# Side-chain preferences of a minibinder against an Hpt domain

The binder covers a mostly helical face of an Hpt domain protein from Anatilimnocola, where a patch of leucines and methionines is bordered by charged and polar residues.

Target sequence: MATIFDYAGSLRRMGNDRGLFQDMILLLREDAPEYLKVIHQSYHAQDYPSLKRAAHTLKGLVLNFGGTRATLAAVALESLANTAEKEPAEKTNIPAAIEELVAAVAELQAALAEHCDEGSSAAPSLPQGSHKSEANKS

Starting binder, 64 residues in two helices: QDFDDEGYLRFLLRLEARFLERVEEELAEVGEGDEEAIAKIKRRREEVAKLLLEQFEEHLAESQ

Modelled complex:
């Protein structure tokens, strides 16, 4: 299975500061819904410059984690918004690109939540040797 | 144009603010007598500030 995000790489980008990395996860959890809301509102208003800006910002946020799917979805949406600004007929692909970005961000957030456990901060993820019964209780 | 980057700048500033709060707490916990621990915390503060500035500069370069 492809990696949803690059844990070791993104921690390294944060100077291997676990507190900073966890703060980044929490801030993304707070901010990503707001940018997605702006994206939906901008598309509904046919405000492609605002759509492009929001997609660009979300791209930067998810890139910090090495979230390839979310990054590619944001890049695609940004490109479509830029094209729709110049060629309004190209807007027919935007709804599908928004749906993909929403799904990719949701997937990323779910994966990041496993590394931001408020109950245990010392060793939040040891993905091996675990009993499977924990996995079925989401 | 400048408004295109405002959202990302706000995110990085909030991240920096949370980091600086942790630095203040760590300095308070260490106390004034442990000069080596204080110096390490201050160096980490400077390193993180440089990292966040670099990430913002990369964002600006991509927005051009």
């Amino acid at each position: 299975m492809a990696t949803i995000f690059d844990y070791a790489g993104s921690l390294r980008r944060m100077g291997n500061d676990r507190g900073l990395f966890q703060d980044m996860i929490l801030l993304l959890r707070e901010d990503a819904p707001e940018y997605l809301k702006v994206i939906h509102q901008s598309y509904h208003a046919q405000d492609y410059p605002s759509l492009k800006r929001a997609a660009h910002t979300l791209k930067g946020l998810v890139l910090n984690f090495g979230g390839t799917r979310a990054t590619l979805a944001a890049v695609a949406l940004e490109s479509l918004a830029n094209t729709a600004e110049k060629e309004p007929a190209e807007k027919t692909n935007i709804p599908a690109a928004i749906e993909e970005l929403v799904a990719a961000v949701a997937e990323l957030q779910a994966a990041l939540a496993e590394h931001c456990d408020e109950g245990s901060s010392a060793a939040p993820s040891l993905p091996q040797g675990s009993h499977k019964s924990e996995a079925n209780k989401s | 144009q400048d408004f295109d980057d405002e959202g990302y700048l706000r995110f990085l500033l909030r991240l920096e603010a949370r980091f600086l709060e942790r630095v203040e707490e760590e300095l308070a916990e260490v106390g004034e007598g442990d000069e080596e621990a204080i110096a390490k915390i201050k160096r980490r503060r400077e390193e993180v500030a440089k990292l966040l500035l670099e990430q913002f500069e990369e964002h600006l370069a991509e927005s051009q």

The binder's first helix crosses target Leu20, Met24, Leu27 and Leu61 and the acidic Asp23, Glu30 and Asp31. Its second helix reaches target Met14, Asp17 and His56. All structures and effects come from computational prediction, and none is measured in the laboratory. Each mutant is made from, and compared with, the parent sequence, meaning the best design so far.

## 1. R14Y/L15N/F19Y

R14Y/L15N/F19Y is predicted to impair binding severely and is discarded. In the parent sequence, Arg14 pairs with target Glu30 and Asp31, Leu15 rests on target Leu20, Met24 and Leu27, and Phe19 also meets Leu20. The mutant cannot be placed reliably. Lost charge pairing and a more polar face may both contribute.

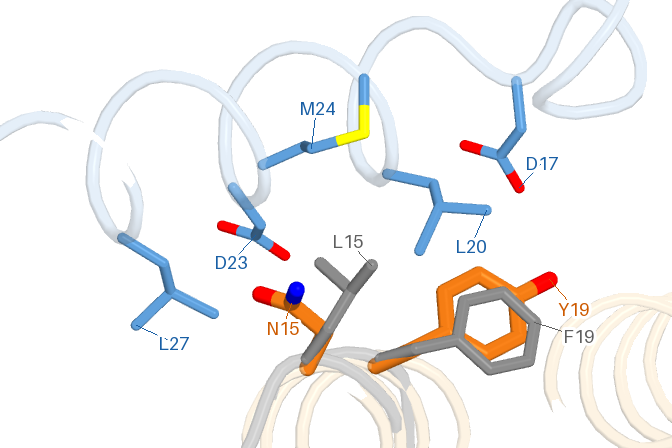
L15N and F19Y beside target Leu20, Met24 and Leu27, with old side chains gray, new ones orange and target residues blue. These views use one predicted model apiece and draw its polar contacts as dashes; the text follows the consensus of the predictions, so the two can differ.

## 2. E58K

E58K leaves the prediction essentially unchanged and is not kept. Neither glutamate nor lysine holds a steady target contact from this second-helix position, which may explain why reversing the charge is tolerated.

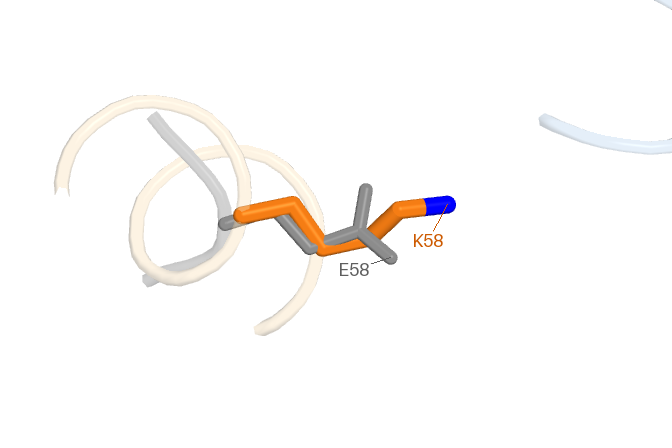
E58K, with no target residue near enough to draw.

## 3. S63T

S63T ranks about level with the parent sequence, which stays in place. Binder Ser63, in the terminal loop, only grazes target His56, and threonine makes no lasting contact, so little appears to be at stake.

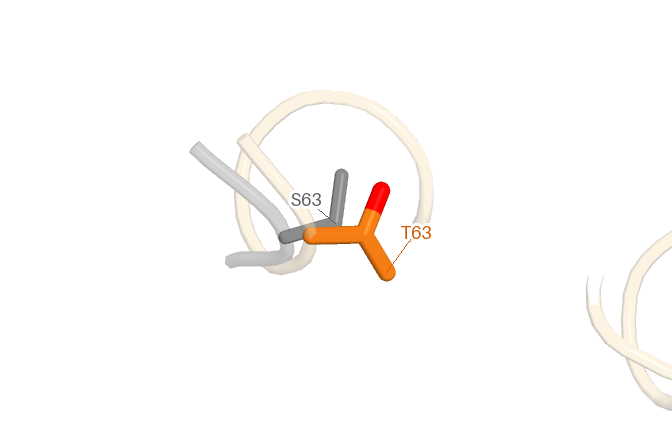
S63T, with no target residue within drawing range.

## 4. F3V/F11H/R14W

F3V/F11H/R14W comes out far behind in the prediction and is dropped. Binder Phe3 has no steady partner, but Phe11 lies among target Met24, Leu27, Leu28 and Leu61. Histidine is probably too polar there, and tryptophan cannot reproduce the salt bridges of binder Arg14. No dependable pose emerges, and the individual effects remain unresolved.

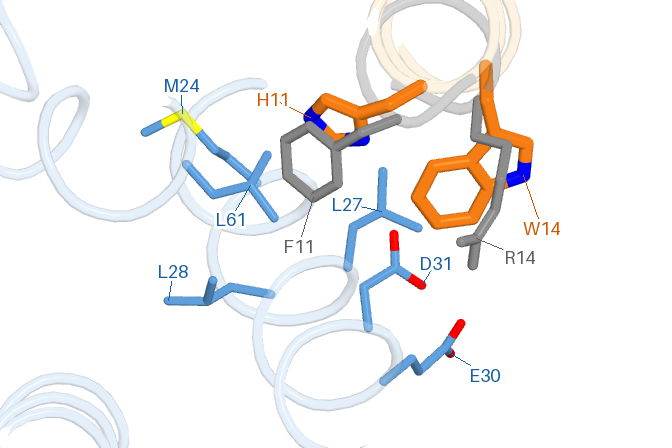
F11H and R14W with target Met24, Leu27, Glu30, Asp31 and Leu61.

## 5. F3R

The predicted effect of F3R is positive, and the edit is carried forward. The new arginine brushes target Arg53, whereas phenylalanine has no stable contact. A glancing approach between like charges does not explain the gain.

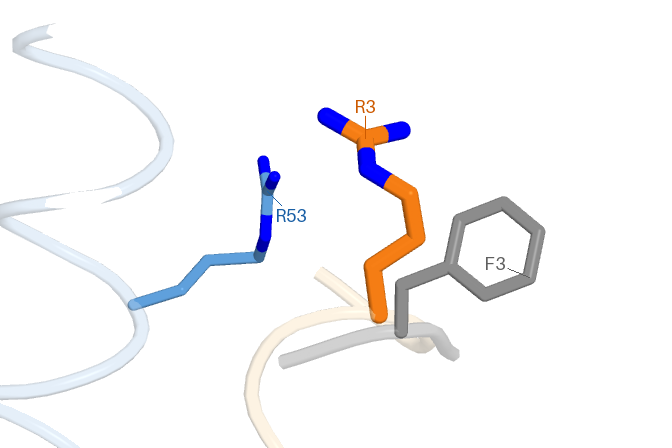
F3R beside target Arg53.

## 6. Y8D/R22H/S63N

Y8D/R22H/S63N ranks worse and is set aside. Binder Tyr8 lies against target Gly60 and Leu61 and hydrogen-bonds to Asn64, while the shorter aspartate only skims the surface. Binder His22 offers target Asp23 a hydrogen bond in place of a salt bridge, and position 63 remains marginal. Binder Asp4 and Arg18 also lose packing, so the cost may be spread over several sites.

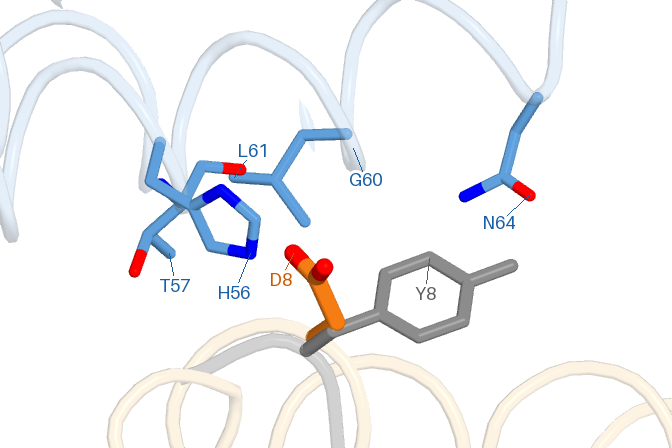
Y8D with target Gly60, Leu61 and Asn64.

## 7. V48I/Q55M

V48I/Q55M is predicted to improve binding, and both edits enter the parent sequence. The partners stay the same: target Leu20 for binder position 48, and target Met14 for position 55. A larger branched side chain and a nonpolar replacement for glutamine plausibly suit these hydrophobic neighbours, although neither edit is tested alone.

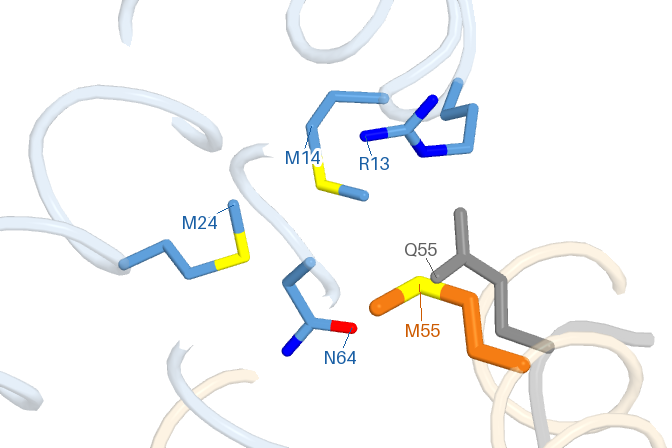
Q55M among target Arg13, Met14, Met24 and Asn64.

## 8. R18E/R22A/L51F

R18E/R22A/L51F is predicted to be highly damaging and is rejected. In the parent sequence, Arg18 and Arg22 both form salt bridges with target Asp23, and Leu51 touches target Arg13 and Met14. The mutant's placement is uncertain. Removing two positive charges and adding a negative one beside an acidic surface is a likely cause, though the bulkier phenylalanine may contribute.

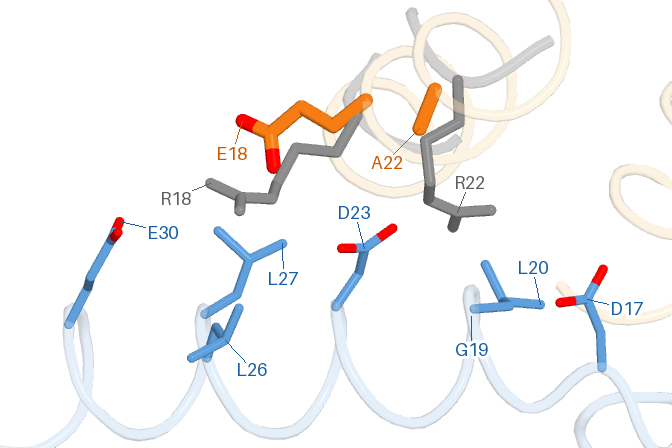
R18E and R22A near target Asp17, Asp23, Leu27 and Glu30.

## 9. D5N/K40R/R44H

D5N/K40R/R44H comes out ahead in the prediction and becomes the parent sequence. Binder Asn5 preserves a hydrogen bond to target His56, and position 40 has no steady contact before or after. Binder His44 stays against target Asp17, exchanging a salt bridge for a hydrogen bond and giving up a bond to the target's Gly15 backbone. Binder Asp4 and Leu51 lose some packing too, so the contacts offer no clear reason for the gain.

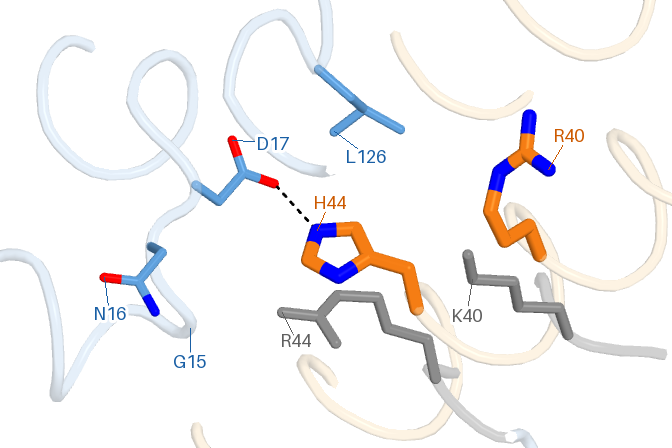
R44H and K40R with target Gly15, Asn16, Asp17 and Leu126.

## 10. G7A/F11W/R43V

For G7A/F11W/R43V the predicted effect is strongly negative, and the parent sequence stands. Binder Trp11 meets target Met24, Leu27 and Leu61 as phenylalanine does, Ala7 remains in faint contact, and Val43 has no steady partner. However, binder Asn5 and His59 lose their hydrogen bonds to target His56, which binder Asp4 now touches. Added bulk at positions 7 and 11 may shift how the helices sit.

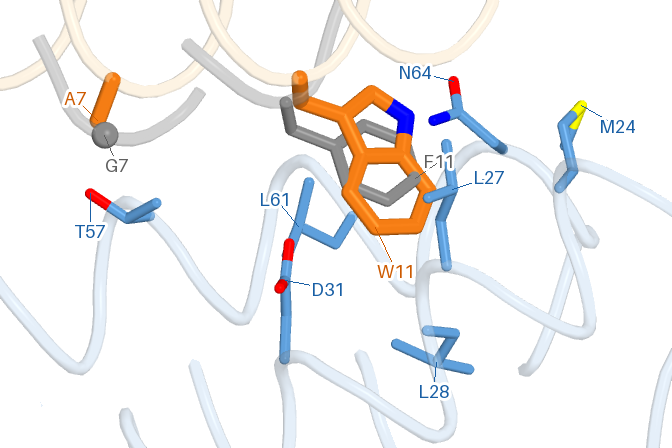
F11W and G7A with target Met24, Leu27, Thr57 and Leu61.

## 11. Q1S/E26A/E62S

Q1S/E26A/E62S is predicted to be advantageous, and all three edits are retained. Binder Ala26 settles against target Leu126, which glutamate hardly contacts. At binder position 62, a backbone hydrogen bond replaces the salt bridge to target Lys59, while position 1 stays free. The new nonpolar contact is one possible source of the gain.

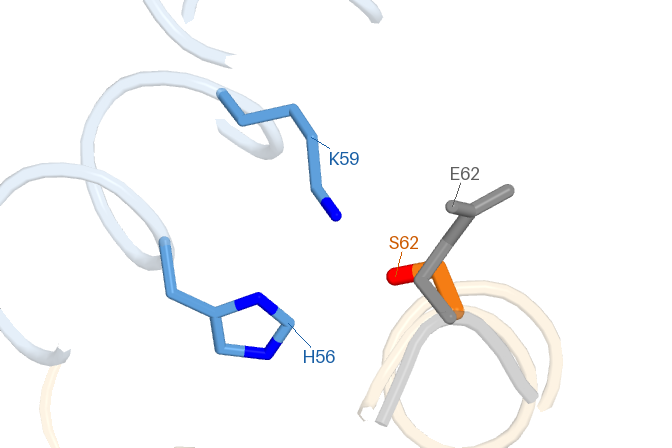
E62S near target His56 and Lys59.

## 12. E35P/L51E/L60V

E35P/L51E/L60V ranks better and takes over as the parent sequence. Binder position 51 trades packing against target Met14 for a salt bridge with target Arg13. Binder Glu58 now pairs with that arginine too, and binder Ile48 picks up Met14. Positions 35 and 60 make no steady contact, so the charge pairing is the most visible explanation, though it is not isolated.

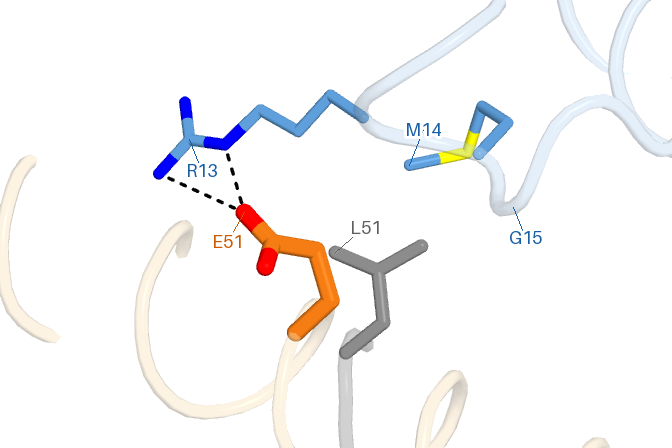
L51E beside target Arg13, Met14 and Gly15.

## 13. Y8K

Y8K alone is predicted to impair binding sharply and is not adopted. The parent tyrosine covers target Gly60, Leu61 and Asn64 and hydrogen-bonds to the last, whereas the lysine mutant has no trustworthy pose. Glycine leaves an open spot on a helix, which a flat ring probably covers better than a flexible, charged chain.

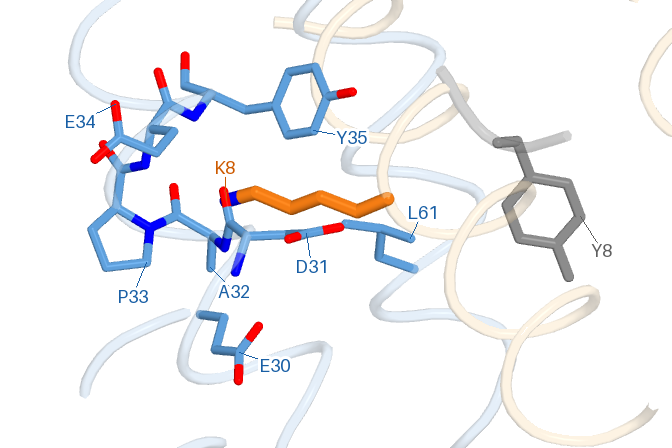
Y8K with target Glu30, Asp31, Glu34, Tyr35 and Leu61.

## 14. A26L/M55N/H59N

A26L/M55N/H59N ranks far worse and is discarded. Despite its size, binder Leu26 only grazes target Leu126. Binder Asn55 leaves target Arg13 and Met14 to bond with Asn64, and binder Asn59 moves from target His56 to Gly60. Elsewhere in the binder, Ile48 and Glu51 lose packing while Arg22, His44 and Leu52 gain some. The new contacts apparently fail to compensate for the old.

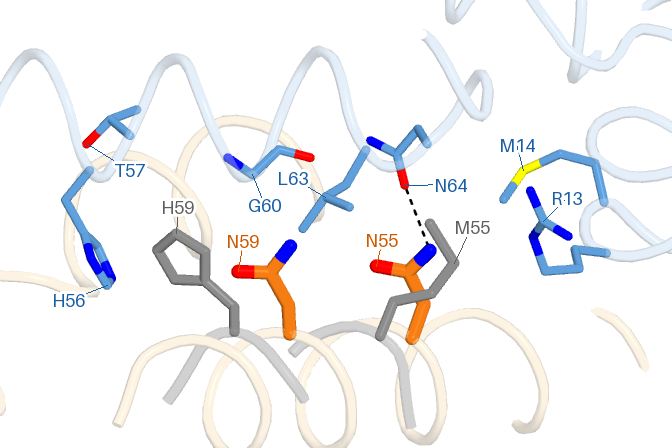
H59N and M55N with target Arg13, Met14, His56, Gly60 and Asn64.

## 15. D4S

The prediction puts D4S far behind, so aspartate stays. Binder Asp4 lies against target Arg53, and with serine the complex cannot be modelled with confidence. The negative charge may offset the closeness of binder Arg3 to that arginine, or stabilize the start of the first helix. The packing contact alone hardly explains so large an effect.

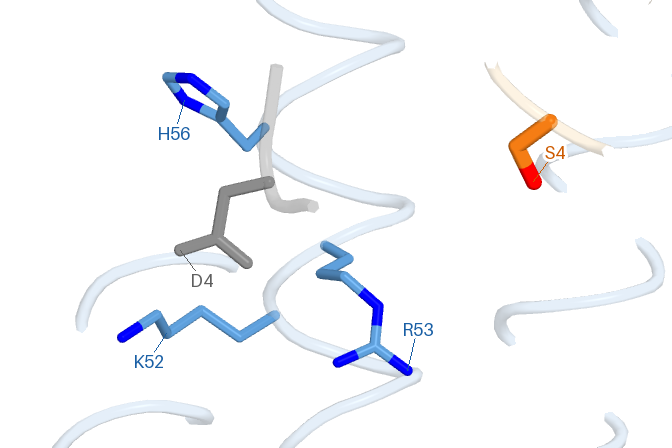
D4S near target Lys52, Arg53 and His56.

## 16. Y8W/L15P/R18K

Y8W/L15P/R18K has a large negative predicted effect and is not kept. In the parent sequence, Tyr8 bonds to target Asn64, Leu15 sits on the hydrophobic patch, and Arg18 pairs with target Glu30. The mutant yields no reliable arrangement. Proline probably disrupts the first helix, but the larger ring and shorter basic side chain may also matter.

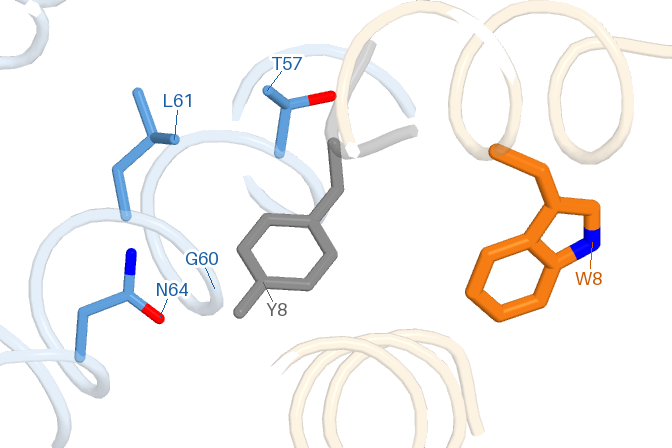
Y8W with target Thr57, Gly60, Leu61 and Asn64.

## The resulting design and the target's preferences

The best design is mutant 12, which ranks far better than the start and has a confidently predicted interface. It carries Q1S/F3R/D5N/E26A/E35P/K40R/R44H/V48I/L51E/Q55M/L60V/E62S.

Final sequence: SDRDNEGYLRFLLRLEARFLERVEEALAEVGEGDPEAIARIKRHREEIAKELLEMFEEHVASSQ

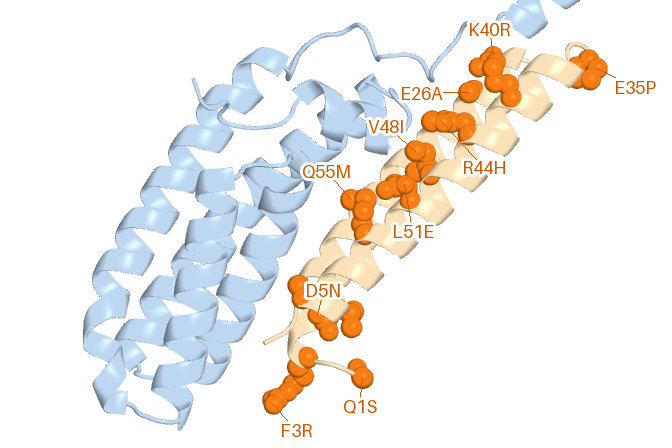
The whole final complex, with the target pale blue, the binder pale orange and side chains that differ from the start as orange spheres.

The predictions favor a nonpolar centre, with binder Phe11, Leu15, Phe19, Ile48 and Met55 covering target Met14, Leu20, Met24, Leu27 and Leu61. Around it they favor complementary charges: binder Arg14, Arg18 and Arg22 facing the target's acidic edge, and binder Glu51 and Glu58 facing target Arg13. Polar binder residues Asn5 and His59 hydrogen-bond to target His56, and the small binder Ala26 fits against target Leu126.

Single edits give the most direct support to binder Tyr8, over target Gly60 and Asn64, and to binder Arg3 and Asp4, beside target Arg53. The other preferences are inferred from contacts and combined edits. On that evidence, the predictions favor keeping these side chains and avoiding polar replacements in the centre, extra bulk around positions 7 and 11, loss of the first helix's arginines, and proline in the middle of that helix.